The target is an EthD domain-containing protein, or possibly one domain of it.

Target sequence: MIKFAYMINRIDGISYDEFVDYHRQRHAPLFTSIPEARQYVRKYAVSHPVPAPGYPVPAFDGMTEIWFDSWEDINNFFSSANYKELVQPDERTFVDHDSVAVMVTEEKVIIS

The site centres on two loops, one running from Arg10 to Ser15 and a proline-rich one from Pro49 to Phe60. Helical residues Tyr16, Asp17, Glu18, Arg92 and Thr93 and strand residue Asp61 complete it. The binder is an antibody Fv, numbered sequentially along each chain.

Starting design: VH: EVQLVESGGGLVQPGGSLRLSCAASGFTSDTNAMHWVRQAPGKGLEWVGLILSYIDLIIYDPKFQDRATISADNSKNTAYLQMNSLRAEDTAVYYCARSQRNYLAYWGQGTLVTVSS VL: DIQMTQSPSSLSASVGDRVTITCRASRDINYFINWYQQKPGKAPKVLIYYANRLHEGVPSRFSGSGSGTDYTLTISSLQPEDFATYYCLQSYSSPRTFGQGTKVEIK

Modelled complex:
Amino acid sequence: MIKFAYMINRIDGISYDEFVDYHRQRHAPLFTSIPEARQYVRKYAVSHPVPAPGYPVPAFDGMTEIWFDSWEDINNFFSSANYKELVQPDERTFVDHDSVAVMVTEEKVIIS
Amino acid sequence: EVQLVESGGGLVQPGGSLRLSCAASGFTSDTNAMHWVRQAPGKGLEWVGLILSYIDLIIYDPKFQDRATISADNSKNTAYLQMNSLRAEDTAVYYCARSQRNYLAYWGQGTLVTVSS
Amino acid sequence: DIQMTQSPSSLSASVGDRVTITCRASRDINYFINWYQQKPGKAPKVLIYYANRLHEGVPSRFSGSGSGTDYTLTISSLQPEDFATYYCLQSYSSPRTFGQGTKVEIK
């Protein structure tokens, strides 16, 4: 199984709680609403830093993780019409695309 | 080089109105918010609100929302703060500030508004 | 609204002293705090953003720390040009709110 990990920062001007609320309550439902999400996405999670005394200040405002069966499915999902027309424009309203970081990984579960 | 210049301050009677302007230069994008911050004489800083034209977002401190209007004219690179029903406690220096990465990176010199009879 | 309680409200210190200014938020602000310096008759300028990141051109004697509700600005060796009032600002929630300020006077 292949995992797409997307580390994000919010656009300028929105407060952090507005960013978290939009990500969880508006963007994530939109993401899951398109047919291609049911077709290709096996798991979808959004994560936001919590206070962690003694750990470094977080480098990002949030993280999105998306699991797929294959590299081909990643390509088919992100090139799909509904992703490009509905989901991607919505990302631009709250995500700073100049500071994103992406990893595509093969995940091996060691403890479950 | 980013520069911000406020104007439109002056003396006004209680109950009056003013429109403050913030002319911006030296930037290449409207994806950064413009904030209004005020400071009464001898007092601390108070956030009034912001405009982010990129997504048509305007946010006010609720204390000002019923009598303040923030707007922008992007063709002039200018943000505005309209204040109505002015009171003596609205006497302050009014700053505009442009944020970057969600901190107030650039500030104007401020314009003084004096509300007195 | 998130209240930012800044302490002390004023202090006097000598050149070379270590100065510590604190802000306490009325709730967790998850590192979304900035620090500003304002000299008399001047606009504020940013020192620190996102709790501990030094703005470009700011001397390394300035640092920020903290987490949750408690944050600190430290000046490791006070200089004559550091005579100013210091403010924290939270950007976790709207409205953004400043602390009431800390006036630093040089003896």

All structures and binding outcomes here are computer predictions, not measurements. Each variant is compared with the parent sequence, the best design up to that point.

## Light-chain position 51

What happens when light-chain Ala51, in CDR-L2, changes to Thr?

Result: The variant is superior by the score and becomes the parent sequence. Alanine makes no steady contact, whereas the larger, branched threonine packs against target Val57, which plausibly explains the gain. Light-chain Tyr31 also reaches target Pro51, although light-chain Ser91 loses its backbone hydrogen bond to target Tyr16.

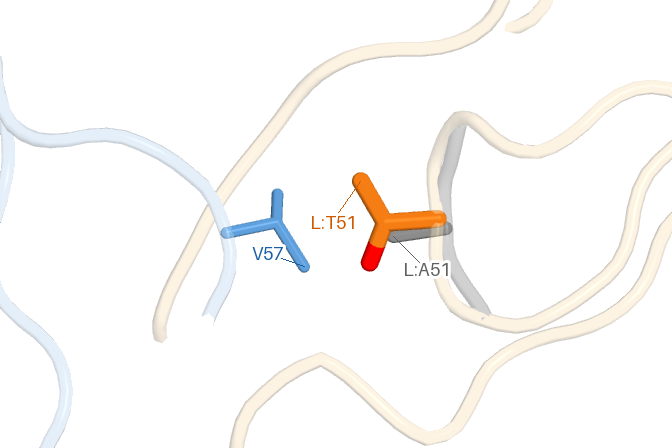
Light-chain Ala51 to Thr beside target Val57, with the old side chain gray, the new one orange and the target blue. Only one of the repeated predictions is pictured each time, with dashes for its possible hydrogen bonds; only those that persist from model to model count as bonds in the text.

## Heavy-chain position 32

What does heavy-chain Asn32 to Ile do in CDR-H1?

Result: By the score it is far inferior. Asparagine hydrogen-bonds to target Asp12, which isoleucine's hydrocarbon side chain cannot do. The variant has no reliably predicted pose, so blaming the missing polar partner is an inference.

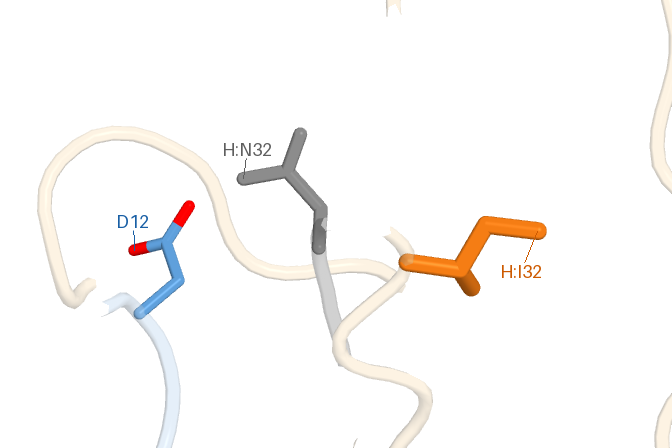
Heavy-chain Asn32 to Ile near target Asp12.

## CDR-H2, CDR-L1 and CDR-L3

How do heavy-chain Leu52 to His and Ile59 to Asn fare together with light-chain Asn30 to Glu and Tyr92 to Leu?

Result: The combination is far inferior by the score. The new heavy-chain histidine and asparagine hydrogen-bond to the target's Asp12 backbone and Glu18, respectively, and light-chain Leu92 keeps the tyrosine's contacts. However, light-chain position 30 gives up its bond to the target's Pro49 backbone and its packing on Pro51, and merely grazes Tyr16. Heavy-chain Tyr54 also loses its bond to the target's Arg92 backbone. These losses may outweigh the gains, but no single substitution can be blamed.

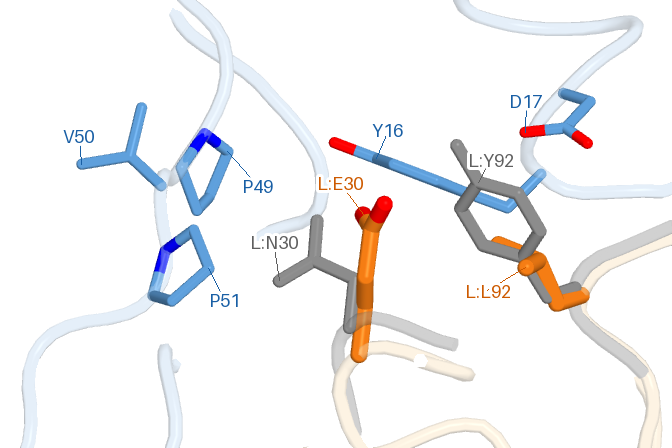
Light-chain Tyr92 to Leu and Asn30 to Glu, with target Tyr16, Asp17, Pro49, Val50 and Pro51.

## Light-chain position 91

Does light-chain Ser91 to Ala, in CDR-L3, make a difference?

Result: The score is essentially unchanged, and serine stays. Both side chains only brush target Arg10, Ser15 and Tyr16, so the hydroxyl appears dispensable. Heavy-chain Gln100 gains a backbone bond to target Asp12 without evident benefit.

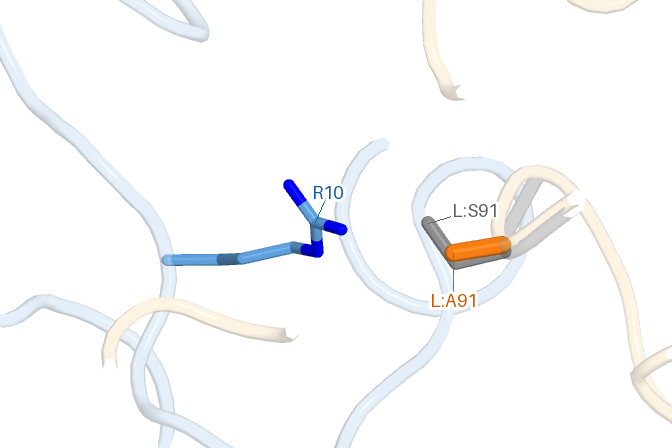
Light-chain Ser91 to Ala beside target Arg10.

## Light-chain position 32

What follows from light-chain Phe32 to Asn, in CDR-L1?

Result: This variant is far superior by the score and is carried forward. Phenylalanine packs on target Arg10 and Tyr16. Asparagine keeps the Tyr16 packing and hydrogen-bonds to Arg10, whose charged group probably prefers an amide oxygen to a bulky ring here. Light-chain Ser91 regains its backbone bond to target Tyr16, while heavy-chain Leu50 stops packing on target Gly13.

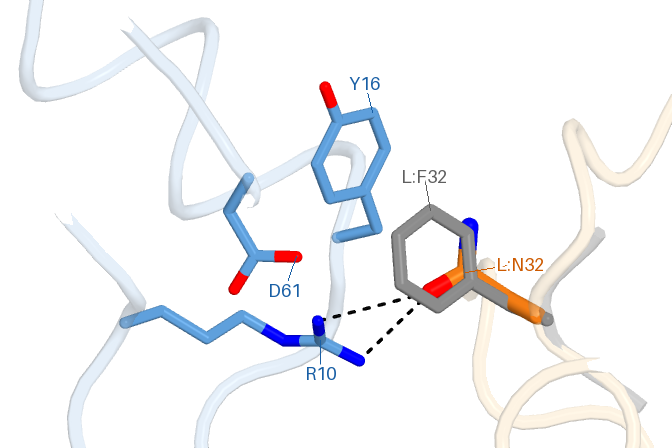
Light-chain Phe32 to Asn with target Arg10, Tyr16 and Asp61.

## Heavy-chain position 50

How does heavy-chain Leu50 to Asn, in CDR-H2, compare?

Result: It is inferior by the score. Leucine only skims target Gly13, and asparagine hydrogen-bonds to that backbone. Other contacts shift both ways: light-chain Ser94 gains a bond to target Glu18, for example, but heavy-chain Tyr54 loses its bond to target Arg92 and heavy-chain Ile55 leaves target Ile11. The new bond may come at the expense of the surrounding fit.

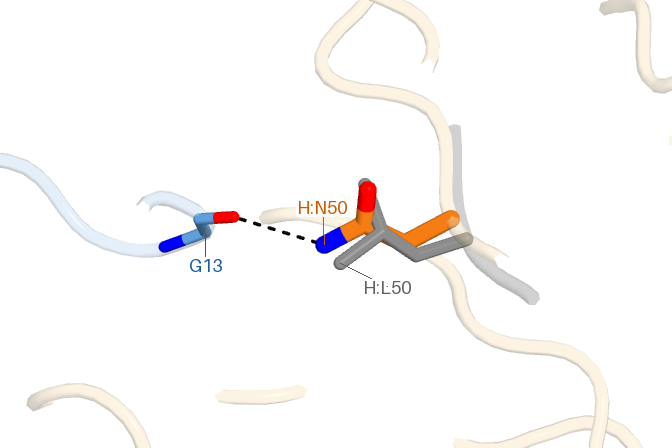
Heavy-chain Leu50 to Asn beside target Gly13.

## Light-chain position 91 again

What about light-chain Ser91 to Tyr?

Result: The two sequences are comparable by the score, so the parent sequence stands. Tyrosine keeps the backbone bond to target Tyr16 and adds packing on target Arg10. There is evidently room for a ring, but the extra contact brings no clear gain.

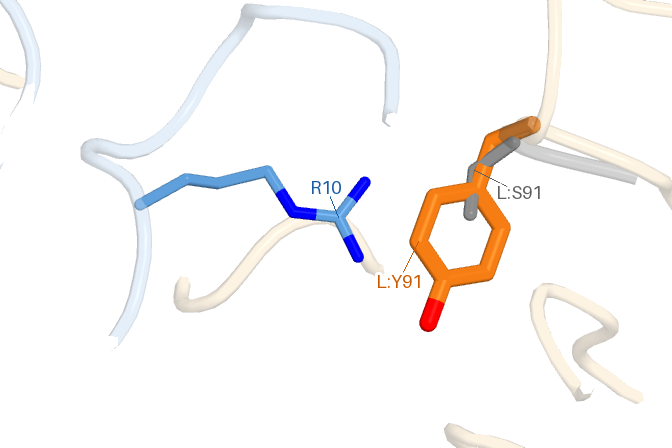
Light-chain Ser91 to Tyr beside target Arg10.

## Heavy-chain position 101

What is the effect of heavy-chain Arg101 to Lys, in CDR-H3?

Result: The score hardly moves, and arginine is retained. Both residues are positively charged and make only marginal contact with target Asp12, so the exchange alters little at the interface.

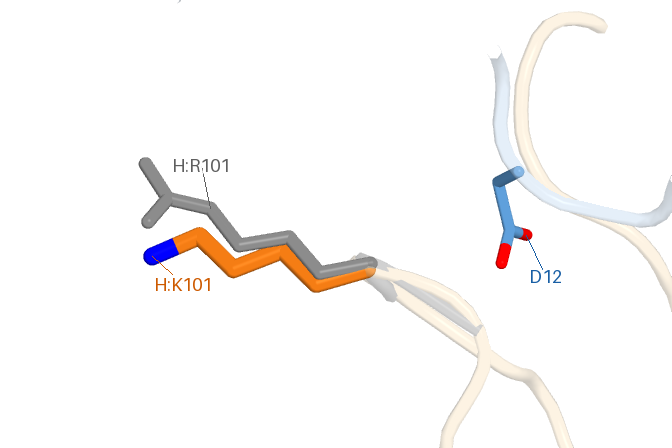
Heavy-chain Arg101 to Lys near target Asp12.

## Heavy-chain position 50 again

Where does heavy-chain Leu50 to Trp leave the design?

Result: Far inferior by the score. Leucine's light touch on target Gly13 gives way to a complex that cannot be placed with confidence. Tryptophan may crowd the loop. Since asparagine also does worse, this position seems to suit a medium-sized nonpolar side chain.

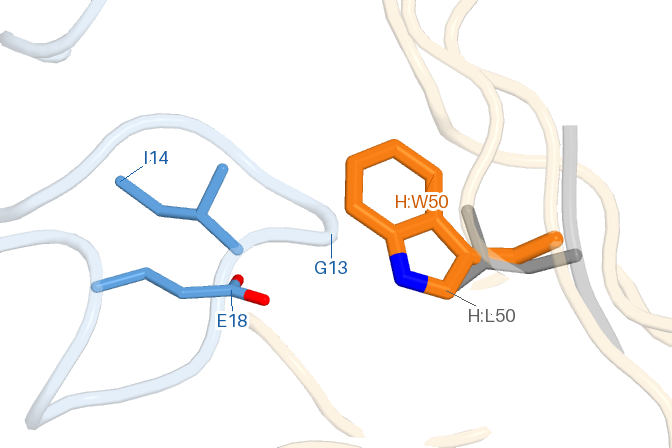
Heavy-chain Leu50 to Trp with target Gly13, Ile14 and Glu18.

## Substitutions across four CDRs

What comes of heavy-chain Tyr54 to Phe and Arg101 to Lys, joined by light-chain Asn32 to Tyr and Ser91 to Arg?

Result: The score rates this variant far inferior, and no dependable pose emerges. Heavy-chain Phe54 lacks the hydroxyl for bonding to the target's Arg92 backbone. Light-chain Tyr32 puts a ring where an amide bonded target Arg10, and light-chain Arg91 may bring a like charge near that same arginine. The lysine is neutral alone, but the other three substitutions cannot be separated.

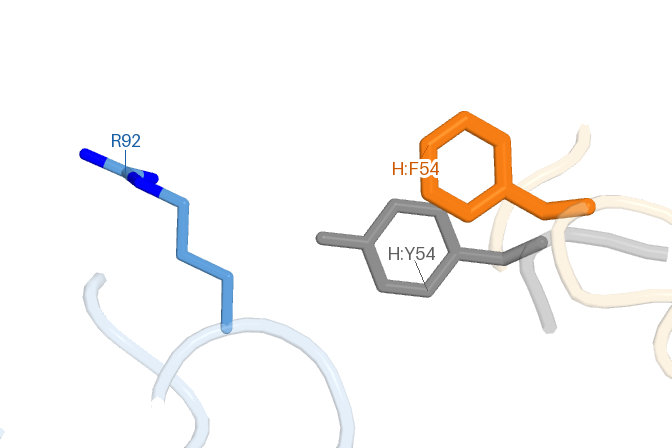
Heavy-chain Tyr54 to Phe near target Arg92, with the variant laid onto the parent sequence's pose.

## Heavy-chain position 31

How does the design respond to heavy-chain Thr31 to Arg, in CDR-H1?

Result: It stays level by the score, and threonine remains. Arginine could in principle pair with target Asp12, but like threonine it scarcely reaches that residue. An opposite charge seems to offer little without close contact.

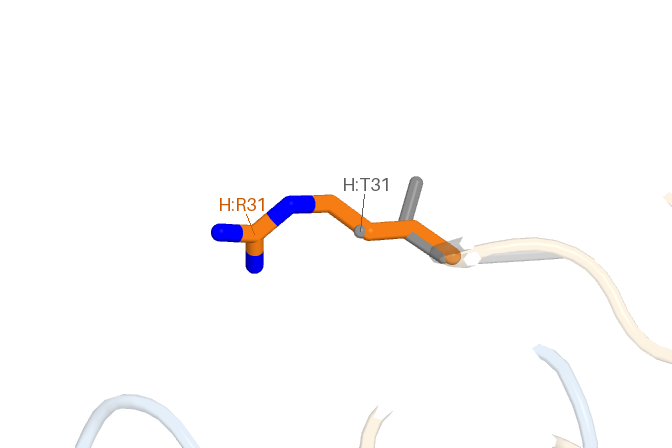
Heavy-chain Thr31 to Arg, with no target residue close enough to be drawn.

## Heavy-chain position 102

What does heavy-chain Asn102 to Tyr do in CDR-H3?

Result: The substitution proves far inferior by the score. Asparagine hydrogen-bonds to the backbones of target Ile11 and Gly13 and packs on Arg10 and Asp12. Tyrosine keeps only the Arg10 packing and a bond from its own backbone to Asp12. A compact amide apparently fits this loop as a ring cannot, and contacts gained elsewhere do not compensate.

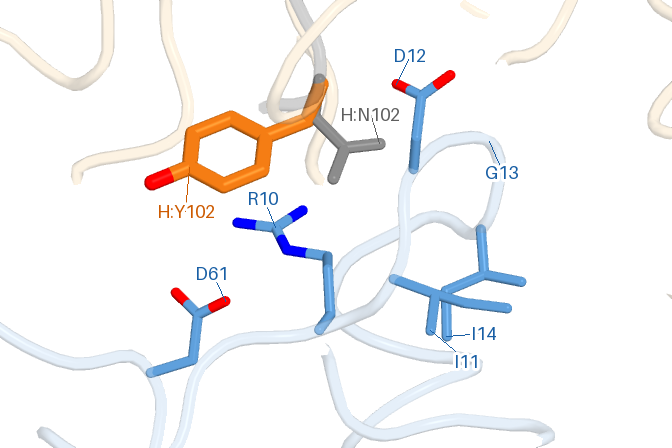
Heavy-chain Asn102 to Tyr with target Arg10 through Ile14 and Asp61.

## CDR-H3, CDR-L1 and CDR-L3

How does heavy-chain Gln100 to Lys fare alongside light-chain Asp28 to Asn, Ser91 to Tyr and Ser94 to Asn?

Result: The set is superior by the score, and all four substitutions enter the parent sequence. Light-chain Asn94 hydrogen-bonds to target Glu18, where serine only brushed Ser15. Light-chain Tyr91 adds packing on target Arg10, and light-chain Asn28 keeps the packing on target Pro51. Heavy-chain Lys100 loses glutamine's backbone bond to target Asp12. The lysine and the removal of aspartate both make the binder more positive, which may suit the site's acidic residues. Tyrosine alone is neutral, and no single substitution can take the credit.

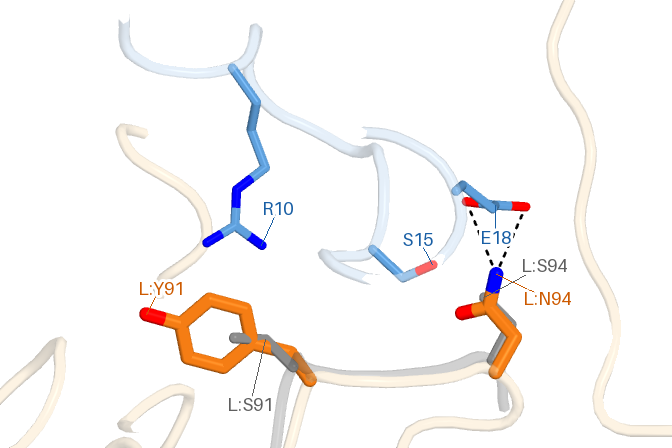
Light-chain Ser91 to Tyr and Ser94 to Asn with target Arg10, Ser15 and Glu18.

## CDR-H1, CDR-H2 and CDR-L3

What happens with heavy-chain Ala33 to Thr and Tyr54 to Lys, plus light-chain Tyr92 to Phe and Ser93 to Leu?

Result: By the score, the variant is far inferior. Heavy-chain Thr33 bonds to target Asp12 and packs on Gly13, but neighbouring heavy-chain Asn32 loses its Asp12 bond. Heavy-chain Lys54 loses tyrosine's hold on target Arg92, perhaps through charge repulsion. Light-chain Phe92 drops the backbone bond to target Tyr16 and the packing on Asp17, and light-chain Leu93 trades a hydrogen bond to Asp17 for packing. The lost polar contacts probably matter, though their shares are unknown.

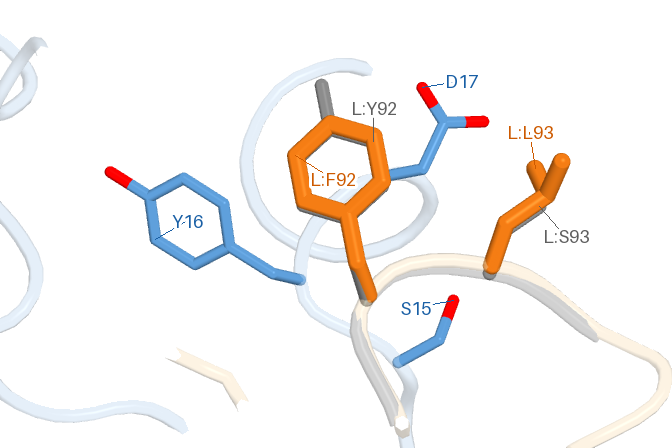
Light-chain Tyr92 to Phe and Ser93 to Leu with target Ser15, Tyr16 and Asp17.

## Light-chain position 50

Does light-chain Tyr50 to Asn, in CDR-L2, change the picture?

Result: The score is much the same, and tyrosine is kept. The ring packs on target Val57 and Pro58, which asparagine hardly reaches. The contacts do not explain why losing this packing costs so little.

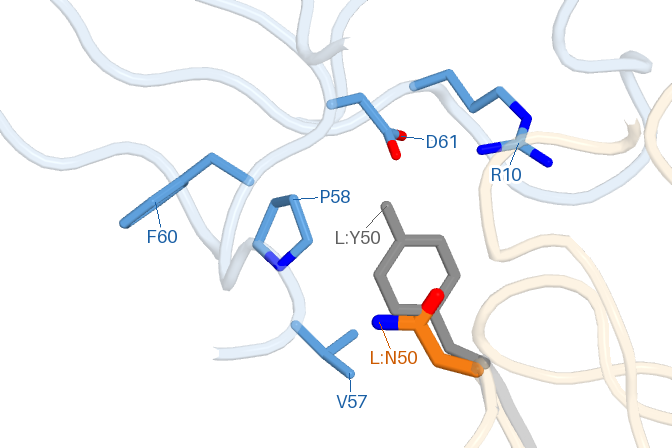
Light-chain Tyr50 to Asn with target Arg10, Val57, Pro58, Phe60 and Asp61.

## Heavy-chain position 99

What is the outcome of heavy-chain Ser99 to Thr, in CDR-H3?

Result: Threonine is inferior by the score. Both residues hydrogen-bond to target Asp12, and heavy-chain Asn102 even regains packing on target Arg10. The contacts leave the decline unexplained, although the extra methyl group may fit awkwardly.

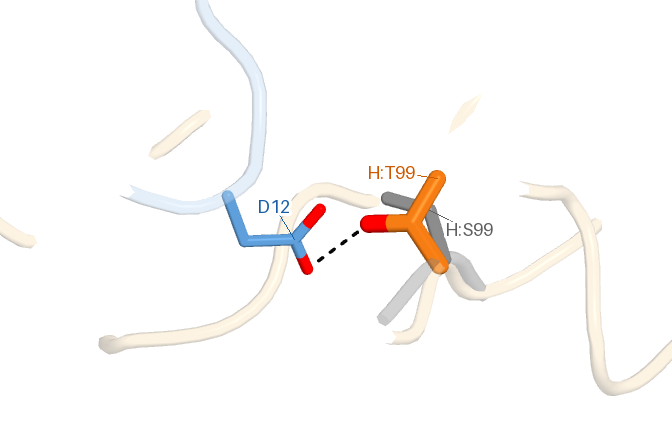
Heavy-chain Ser99 to Thr beside target Asp12.

## The overall best design

The best design carries heavy-chain Gln100 to Lys and light-chain Asp28 to Asn, Phe32 to Asn, Ala51 to Thr, Ser91 to Tyr and Ser94 to Asn. It is far superior to the start by the score, with a confidently predicted interface.

Final design: VH: EVQLVESGGGLVQPGGSLRLSCAASGFTSDTNAMHWVRQAPGKGLEWVGLILSYIDLIIYDPKFQDRATISADNSKNTAYLQMNSLRAEDTAVYYCARSKRNYLAYWGQGTLVTVSS VL: DIQMTQSPSSLSASVGDRVTITCRASRNINYNINWYQQKPGKAPKVLIYYTNRLHEGVPSRFSGSGSGTDYTLTISSLQPEDFATYYCLQYYSNPRTFGQGTKVEIK

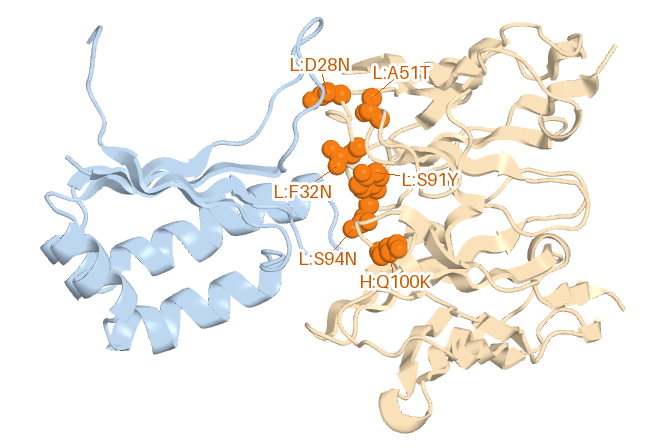
The final complex, with the target pale blue, the binder pale orange and side chains that differ from the start as orange spheres.

## What the target wants

The predictions favor small polar side chains around the target's Arg10 to Gly13 loop. Heavy-chain Asn32 and Ser99 bond to target Asp12, heavy-chain Asn102 holds the loop's backbone, and light-chain Asn32 bonds to target Arg10.

At the target's proline-rich loop, they favor light-chain Thr51 against Val57, with light-chain Asn30 and Tyr31 adding packing and bonds to the backbone. The best model also pairs light-chain Tyr92 with target Tyr16 and Asp17, light-chain Ser93 and Asn94 with target Asp17 and Glu18, and heavy-chain Tyr54 with target Arg92. These are tested only in combinations, so their individual importance is less certain.

Heavy-chain positions 31 and 101 and light-chain positions 50 and 91 tolerate the single substitutions tried. The predictions disfavor rings at heavy-chain 102 and light-chain 32, isoleucine at heavy-chain 32, threonine at heavy-chain 99, and asparagine or tryptophan in place of heavy-chain Leu50. They favor a new hydrogen bond chiefly when the surrounding fit survives.